The target was a DUF1918 domain-containing protein from Mycobacteriaceae: MAIMNWCDAIETHPSQIRVGDIIGTRHPTELRLTVKMISGPQSGPGQWTFFSRDDNGQQRTSTFGEGELVRRYAKAS

The starting design was a helical minibinder of 68 residues: SNEVELFLSSKSALQIVRMMKNALVINGITSKKAKELAAEAERIVKGDPSASEKVRKIFLKFWDIVSS

Structure prediction before any mutation:
Amino acid sequence: MAIMNWCDAIETHPSQIRVGDIIGTRHPTELRLTVKMISGPQSGPGQWTFFSRDDNGQQRTSTFGEGELVRRYAKAS
Amino acid sequence: SNEVELFLSSKSALQIVRMMKNALVINGITSKKAKELAAEAERIVKGDPSASEKVRKIFLKFWDIVSS
């Protein structure tokens, strides 16, 4: 059972995301992404790229700029 | 695999090298092999800034090591 509400995610500036954090996709979806590698801020407009794996083990990438927020989920375990 | 490859296809060889070097620092990566791959990619770009295909292949190996 998945619970999808704003209380389950905290909108977080991309500079505060760390490896091991669980983040959402840019569009709200059911996918949860475990961050495995971070690159950024890169030259040009400040951008962070998160290289992640989803719940199915598939490789995902997400890129966020200075004016964007990342949905970060609690790291339950 | 496809999503990382698609992402890389939009980047220059130099950008990809910078991403690997930055990732080594930010993520605290100590793997000798990962460091060697980033150094190899940097040497390739310095000799041929348009060698994007070679650098992309190196990045994929780098990513496999880091994400394992």

The site lay mostly on the target's strands, centred on the hydrophobic side chains of Met37 and Phe51. The binder's second helix followed the target's backbone from Ile38 to Gly40, its first helix lay against the target's Phe51, Arg60 and Thr61, and its fourth crossed the hydrophobic centre to reach the target's Lys36 and Arg53. Every structure and binding outcome here was computed from a model, not measured. Each mutant was made from the best design so far, called the template, and compared with it.

The first mutation, Asp64→Glu, lengthened a fourth-helix residue that only grazed the target's Gln59. It was predicted to be a neutral change, and the template kept Asp64. The glutamate just brushed the target's Arg53 and Gln59, probably too lightly to matter.

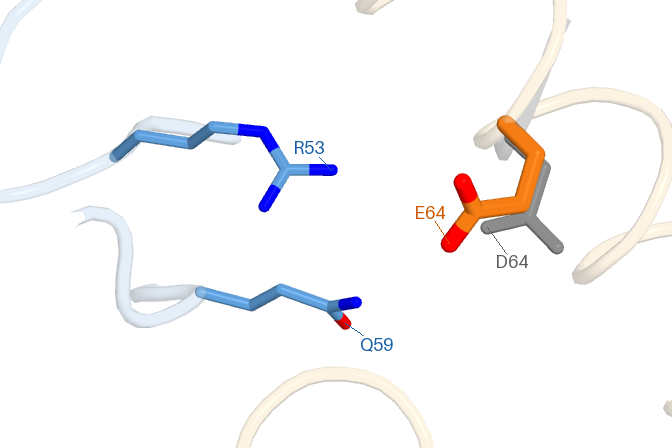
Asp64→Glu, with the old side chain in gray, the new one in orange and the target's Arg53 and Gln59 in blue. Dashes in these pictures mark polar contacts in a single prediction; only those that persist from model to model count as bonds in the text.

Ser67→Asp changed a residue near the end of the same helix that rested on the target's Lys36 and hydrogen-bonded to its Arg53. The binder bearing it was predicted to engage the target more tightly and became the template. Asp67 formed a salt bridge with that arginine, suggesting that a negative charge suited this basic corner better than a hydroxyl.

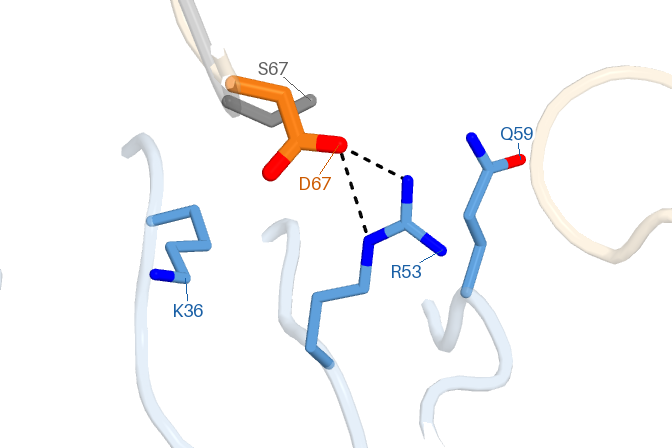
Ser67→Asp beside the target's Lys36, Arg53 and Gln59.

In the second helix, Asn22→Ser shortened a residue that lay against the target's Gly40 and hydrogen-bonded to its backbone. The mutation raised predicted affinity and was carried forward. Serine kept the hydrogen bond; elsewhere, the binder's Met19 settled against the target's Gln42, while its Glu3 lost a salt bridge to the target's Arg60. A compact side chain may have fitted more easily against the loop.

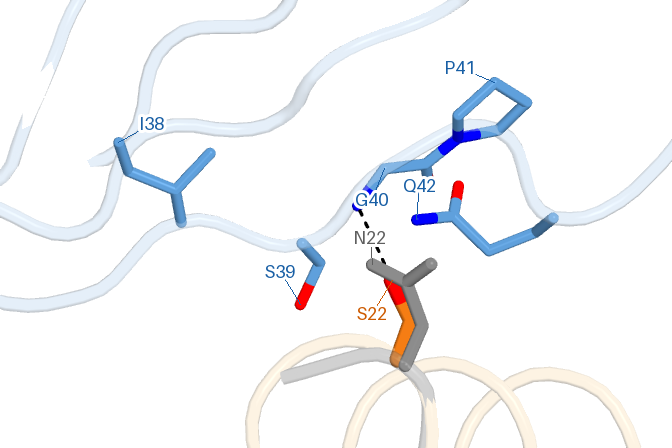
Asn22→Ser with the target's stretch from Ile38 to Gln42.

Trp63→Leu removed a large fourth-helix ring that spanned the target's Lys36, Met37, Phe51 and Gln59. Swapping in leucine left a stronger predicted binder, which became the template. Leu63 touched just Met37 and Phe51 of those, and the binder's Asp67 now leaned on the target's Lys36. Leucine probably covered the hydrophobic centre without crowding its polar rim.

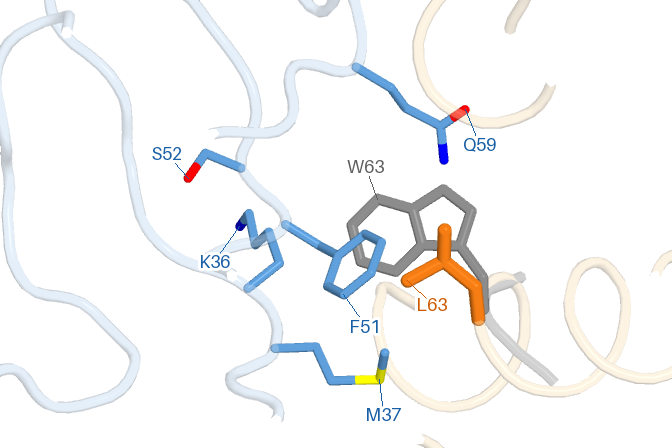
Trp63→Leu among the target's Lys36, Met37, Phe51 and Gln59.

The next mutant was Arg18→Met/Leu63→Met/Asp67→Met. Arg18, in the second helix, had skimmed the target's Gln42 and Ser43, while Leu63 covered the centre and Asp67 held the salt bridge. This was predicted to be a worse binder and was set aside. Met18 found no lasting partner, Met63 touched the target's Phe51 but not its Met37, and Met67 lay on the target's Lys36, Phe51 and Ser52. Losing the charge pair was a plausible cost, though no single mutation could be blamed.

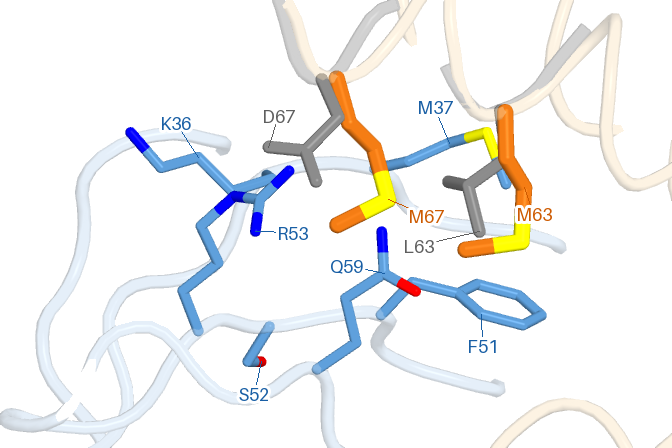
Leu63→Met/Asp67→Met near the target's Lys36, Met37, Phe51 and Arg53.

Phe59→Leu replaced a fourth-helix ring that sat on the target's Met37 and Phe51. The binder bearing it was predicted to hold the target far less tightly, so Phe59 stayed. Leu59 made no stable contact, although the binder's Met19 picked up the target's Thr49 and Phe51. Leucine apparently lacked the reach to fill the ring's place.

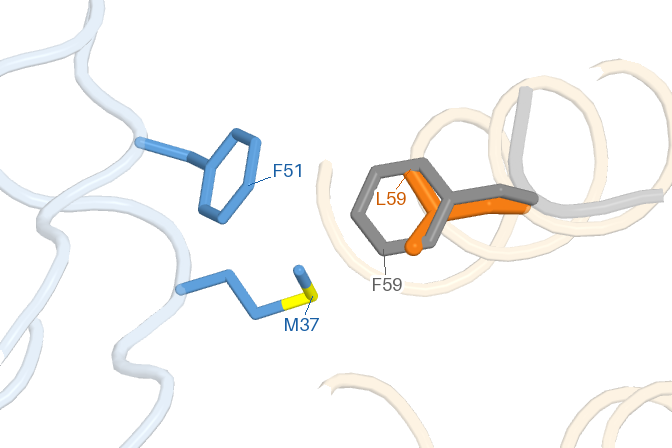
Phe59→Leu with the target's Met37 and Phe51.

Phe59→Tyr added a hydroxyl to the same ring over the hydrophobic centre. This sharply lowered predicted affinity and was not kept. The mutant could not be placed reliably on the target, leaving its contacts unknown. The hydroxyl may have found neither room nor a hydrogen-bond partner in a snug, nonpolar space.

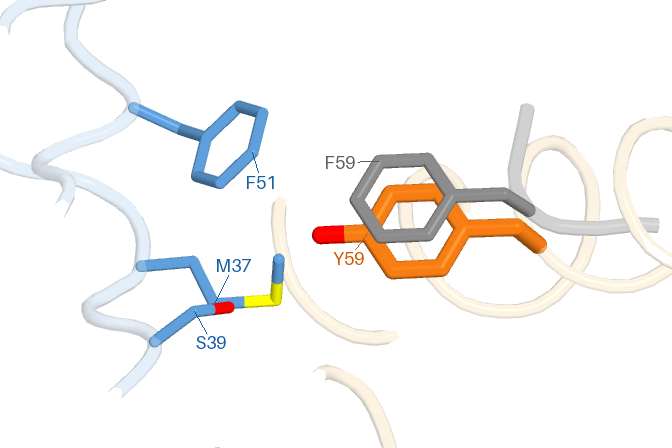
Phe59→Tyr with the target's Met37, Ser39 and Phe51.

Ser22→Thr added a methyl group to the residue bonded to the backbone of the target's Gly40. The swap was expected to leave an about equally good binder, and serine remained. Thr22 rested against the target's Ser39 and Gly40 without the hydrogen bond, so added packing may have offset the loss.

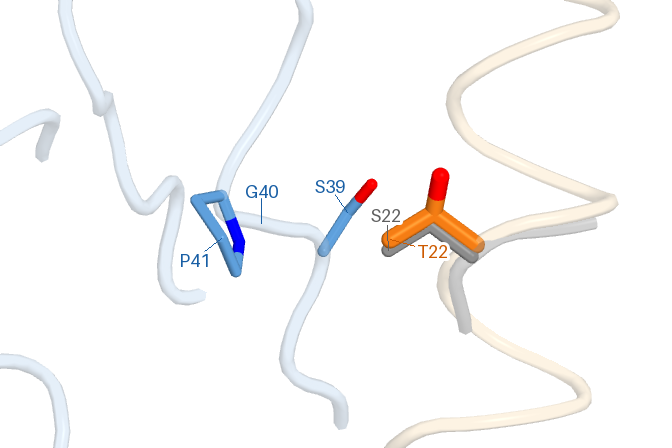
Ser22→Thr beside the target's Ser39, Gly40 and Pro41.

Phe59→Val put a short, branched side chain where the ring had met the target's Met37 and Phe51. The prediction was a far worse binder, and the template stood. Val59 had no persistent contact, and the binder's Asp67 left the target's Lys36, though its Met19 gained the target's Phe51. Together with leucine and tyrosine, valine suggested that this position needed both phenylalanine's reach and its nonpolar tip.

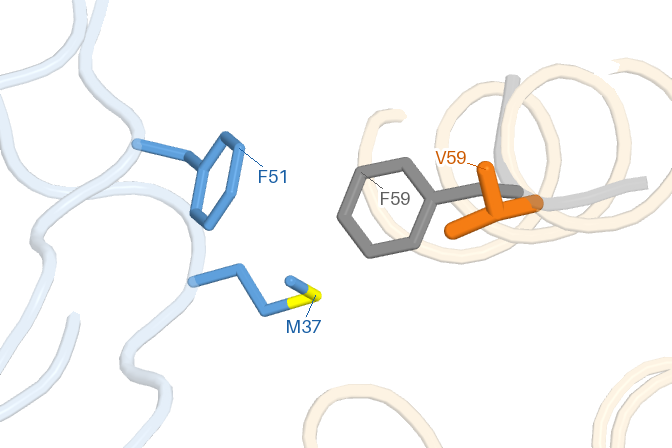
Phe59→Val with the target's Met37 and Phe51.

Asn27→Trp enlarged a second-helix residue that touched the target's Val19, Met37 and Ile38 and hydrogen-bonded to the backbone of the last. The binder bearing it was modelled as engaging far less tightly and was dropped. No trustworthy arrangement of the complex emerged. The bulky indole probably could not fit where a small polar group had approached the strand.

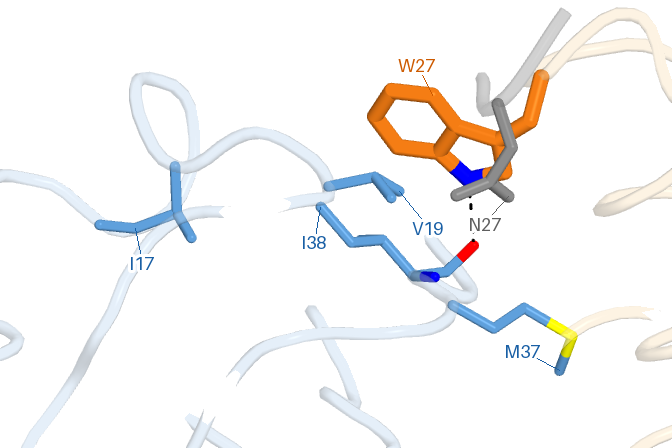
Asn27→Trp near the target's Ile17, Val19, Met37 and Ile38.

One helical turn away, Ala23→Leu replaced a methyl group that rested on the target's Met37. It greatly lowered computed affinity, and alanine was retained. Leu23 itself reached the target's Met37, Ser39 and Phe51, but the binder's Met19 and Ser22 lost their hydrogen bonds to the target's Ser39 and Gly40. The larger side chain seemed to have won its contacts by wedging the helix away.

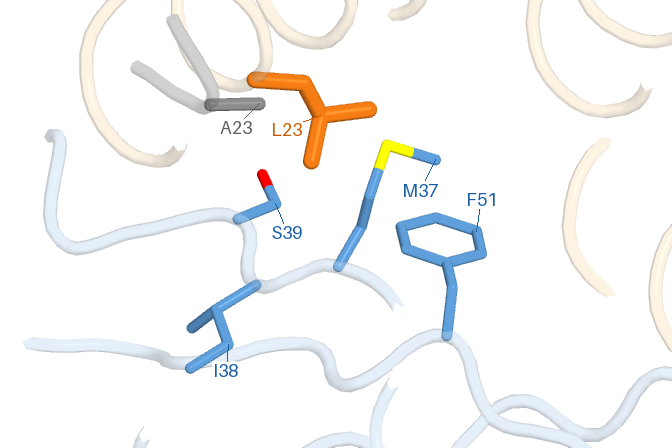
Ala23→Leu among the target's Met37, Ile38, Ser39 and Phe51.

Val66→Lys put a charge on a fourth-helix position that touched the target's Met37. Swapping in lysine left a much weaker predicted binder, which was discarded. Lys66 had no settled contact, the binder's Phe59 came off the target's Met37, and its Asp67 lost the target's Lys36 and Arg53. A positive charge probably suited neither the hydrophobic patch nor the basic residues beside it.

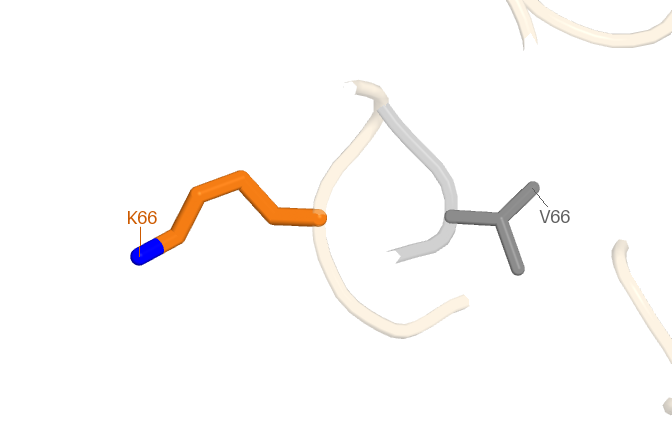
Val66→Lys, with the old binder laid onto the new pose and no target residue near enough to draw.

Val4→Ile/Arg18→Lys/Ala23→Val altered the first two helices. Val4 had touched the target's Phe51, Gln59 and Thr61, Arg18 had grazed its Gln42 and Ser43, and Ala23 had sat on its Met37. This was predicted to be a far worse binder and was not adopted. Its placement was too uncertain to reveal contacts. Crowding at binder position 23 would agree with the leucine result, but the other mutations could have contributed.

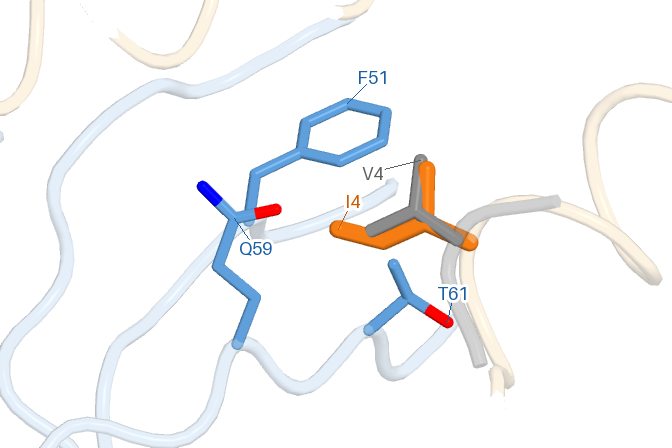
Val4→Ile with the target's Phe51, Gln59 and Thr61.

Phe7→Leu/Gln15→Glu/Asn27→Ser involved the same helices. Phe7 had covered the target's Thr49, Phe51 and Thr61, Gln15 had brushed its Gln42, and Asn27 had bonded to its Ile38 backbone. The binder bearing all three was predicted to engage more tightly and became the template. Leu7 retained the target's Phe51 and Thr61, Glu15 stayed peripheral, and Ser27 preserved the hydrogen bond. The binder's Met19 shifted its packing from the target's Ser39 to Phe51, and its Ile29 reached the target's Met37, while its Val4 left the target's Thr61. Smaller side chains may have let the binder settle onto the centre, but the credit belonged to the set.

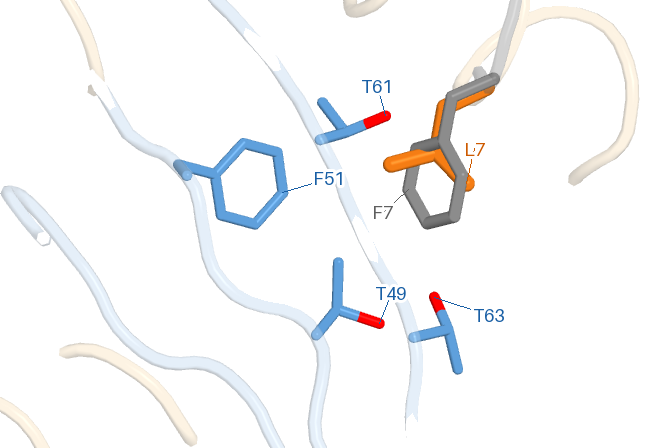
Phe7→Leu near the target's Thr49, Phe51, Thr61 and Thr63.

Val66→Ile slightly enlarged a side chain resting on the target's Met37. It kept predicted affinity about unchanged, and valine stayed. Ile66 held that contact while the binder's Ile29 lost its own, so the extra carbon seemed to bring no net benefit.

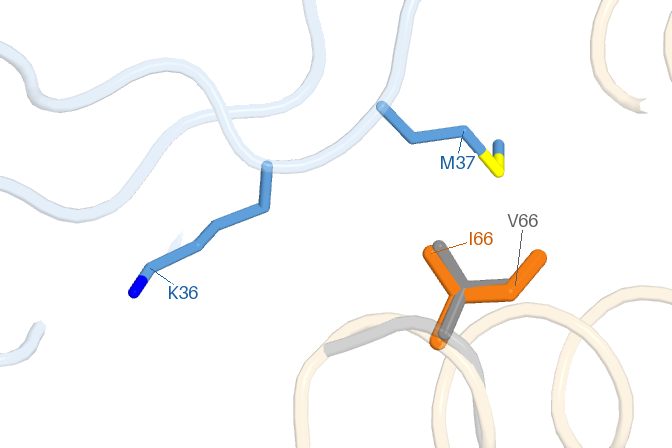
Val66→Ile beside the target's Lys36 and Met37.

Glu3→Asp shortened a first-helix residue that, in this template, again formed a salt bridge with the target's Arg60 and also bonded to its Thr61 backbone. The swap was expected to leave a comparable binder, so Glu3 remained. Asp3 kept the backbone bond and still lay against the arginine, but without the salt bridge, suggesting that this charge pair contributed little.

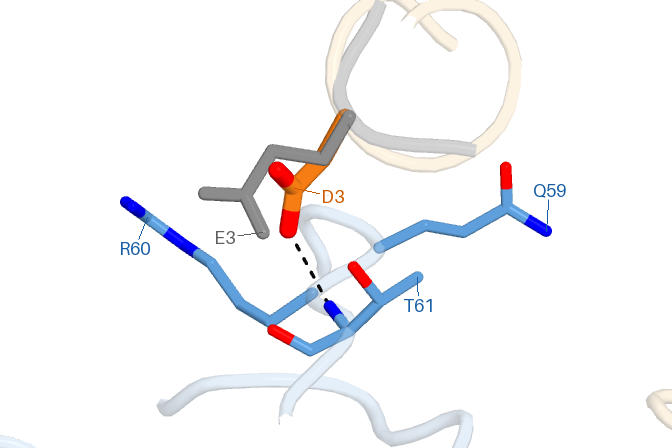
Glu3→Asp with the target's Gln59, Arg60 and Thr61.

Val66→Trp placed a large ring where valine had met the target's Met37. The prediction was a worse binder, and the template was unchanged. Trp66 touched the target's Lys36 as well as Met37, while the binder's Asp67 lost contact with that lysine. The ring may have gained its place at its neighbour's expense.

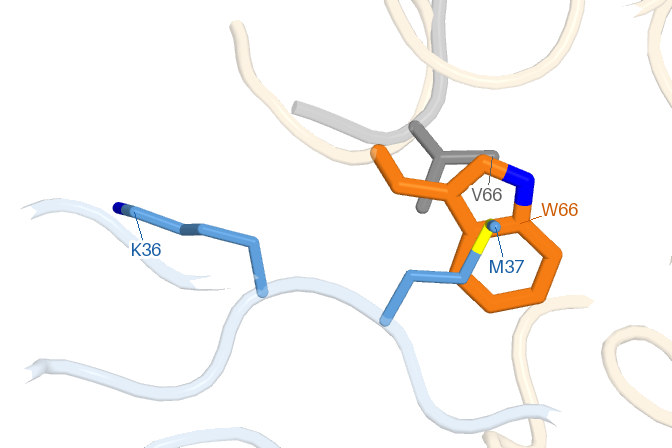
Val66→Trp beside the target's Lys36 and Met37.

Ser1→Tyr changed the binder's N-terminal residue, which lay against the target's Gln59 and hydrogen-bonded to it through its own backbone. The binder bearing it was predicted to engage less tightly, and serine was kept. Tyr1 made no durable contact, perhaps because its bulk kept the chain end from approaching.

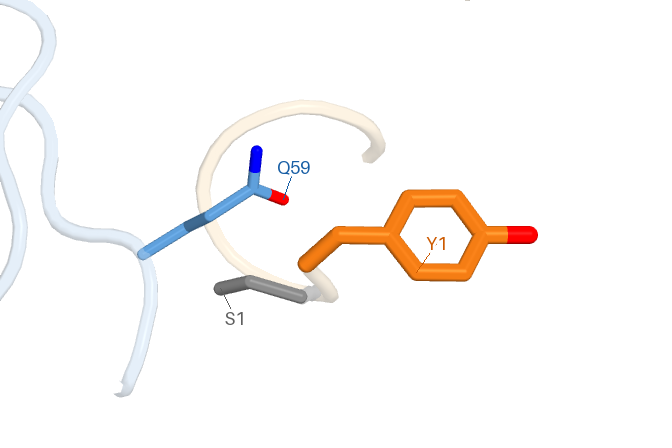
Ser1→Tyr with the target's Gln59.

The best design overall carried Phe7→Leu/Gln15→Glu/Asn22→Ser/Asn27→Ser/Trp63→Leu/Ser67→Asp. Its interface was modelled with confidence, and it was predicted to bind far better than the starting design.

Its sequence was: SNEVELLLSSKSALEIVRMMKSALVISGITSKKAKELAAEAERIVKGDPSASEKVRKIFLKFLDIVDS

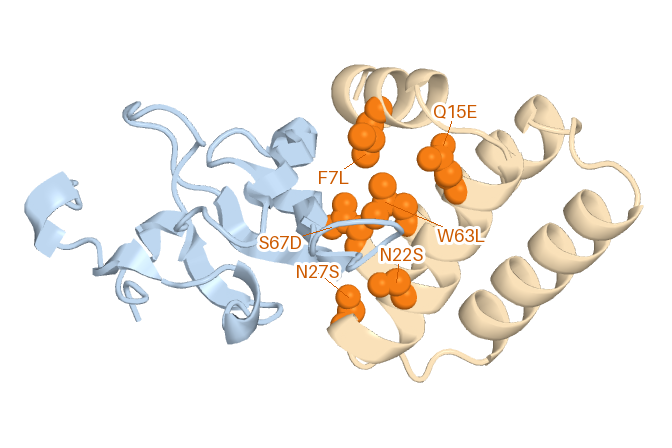
The final complex, with the target in pale blue, the binder in pale orange and the side chains that differ from the start as orange spheres.

The predictions favored a closely fitted hydrophobic cover for the target's Met37 and Phe51. On the binder, that meant phenylalanine at 59, leucine rather than tryptophan at 63, alanine at 23 and valine or isoleucine at 66, supported by Leu7, Met19 and Phe62. Along the target's backbone from Ile38 to Gly40, they favored small polar binder residues: serine or threonine at 22 and, on the evidence of a combined mutant only, serine at 27. At the rim they favored aspartate at 67, facing the target's Arg53, and serine over tyrosine at 1, while either acidic residue served at 3.

They disfavored shrinking the binder's Phe59 or giving it a hydroxyl, adding bulk at 23 or 27, and placing lysine or tryptophan at 66. In these models, a side chain that touched more of the target was a poor bargain when it cost its neighbours their contacts.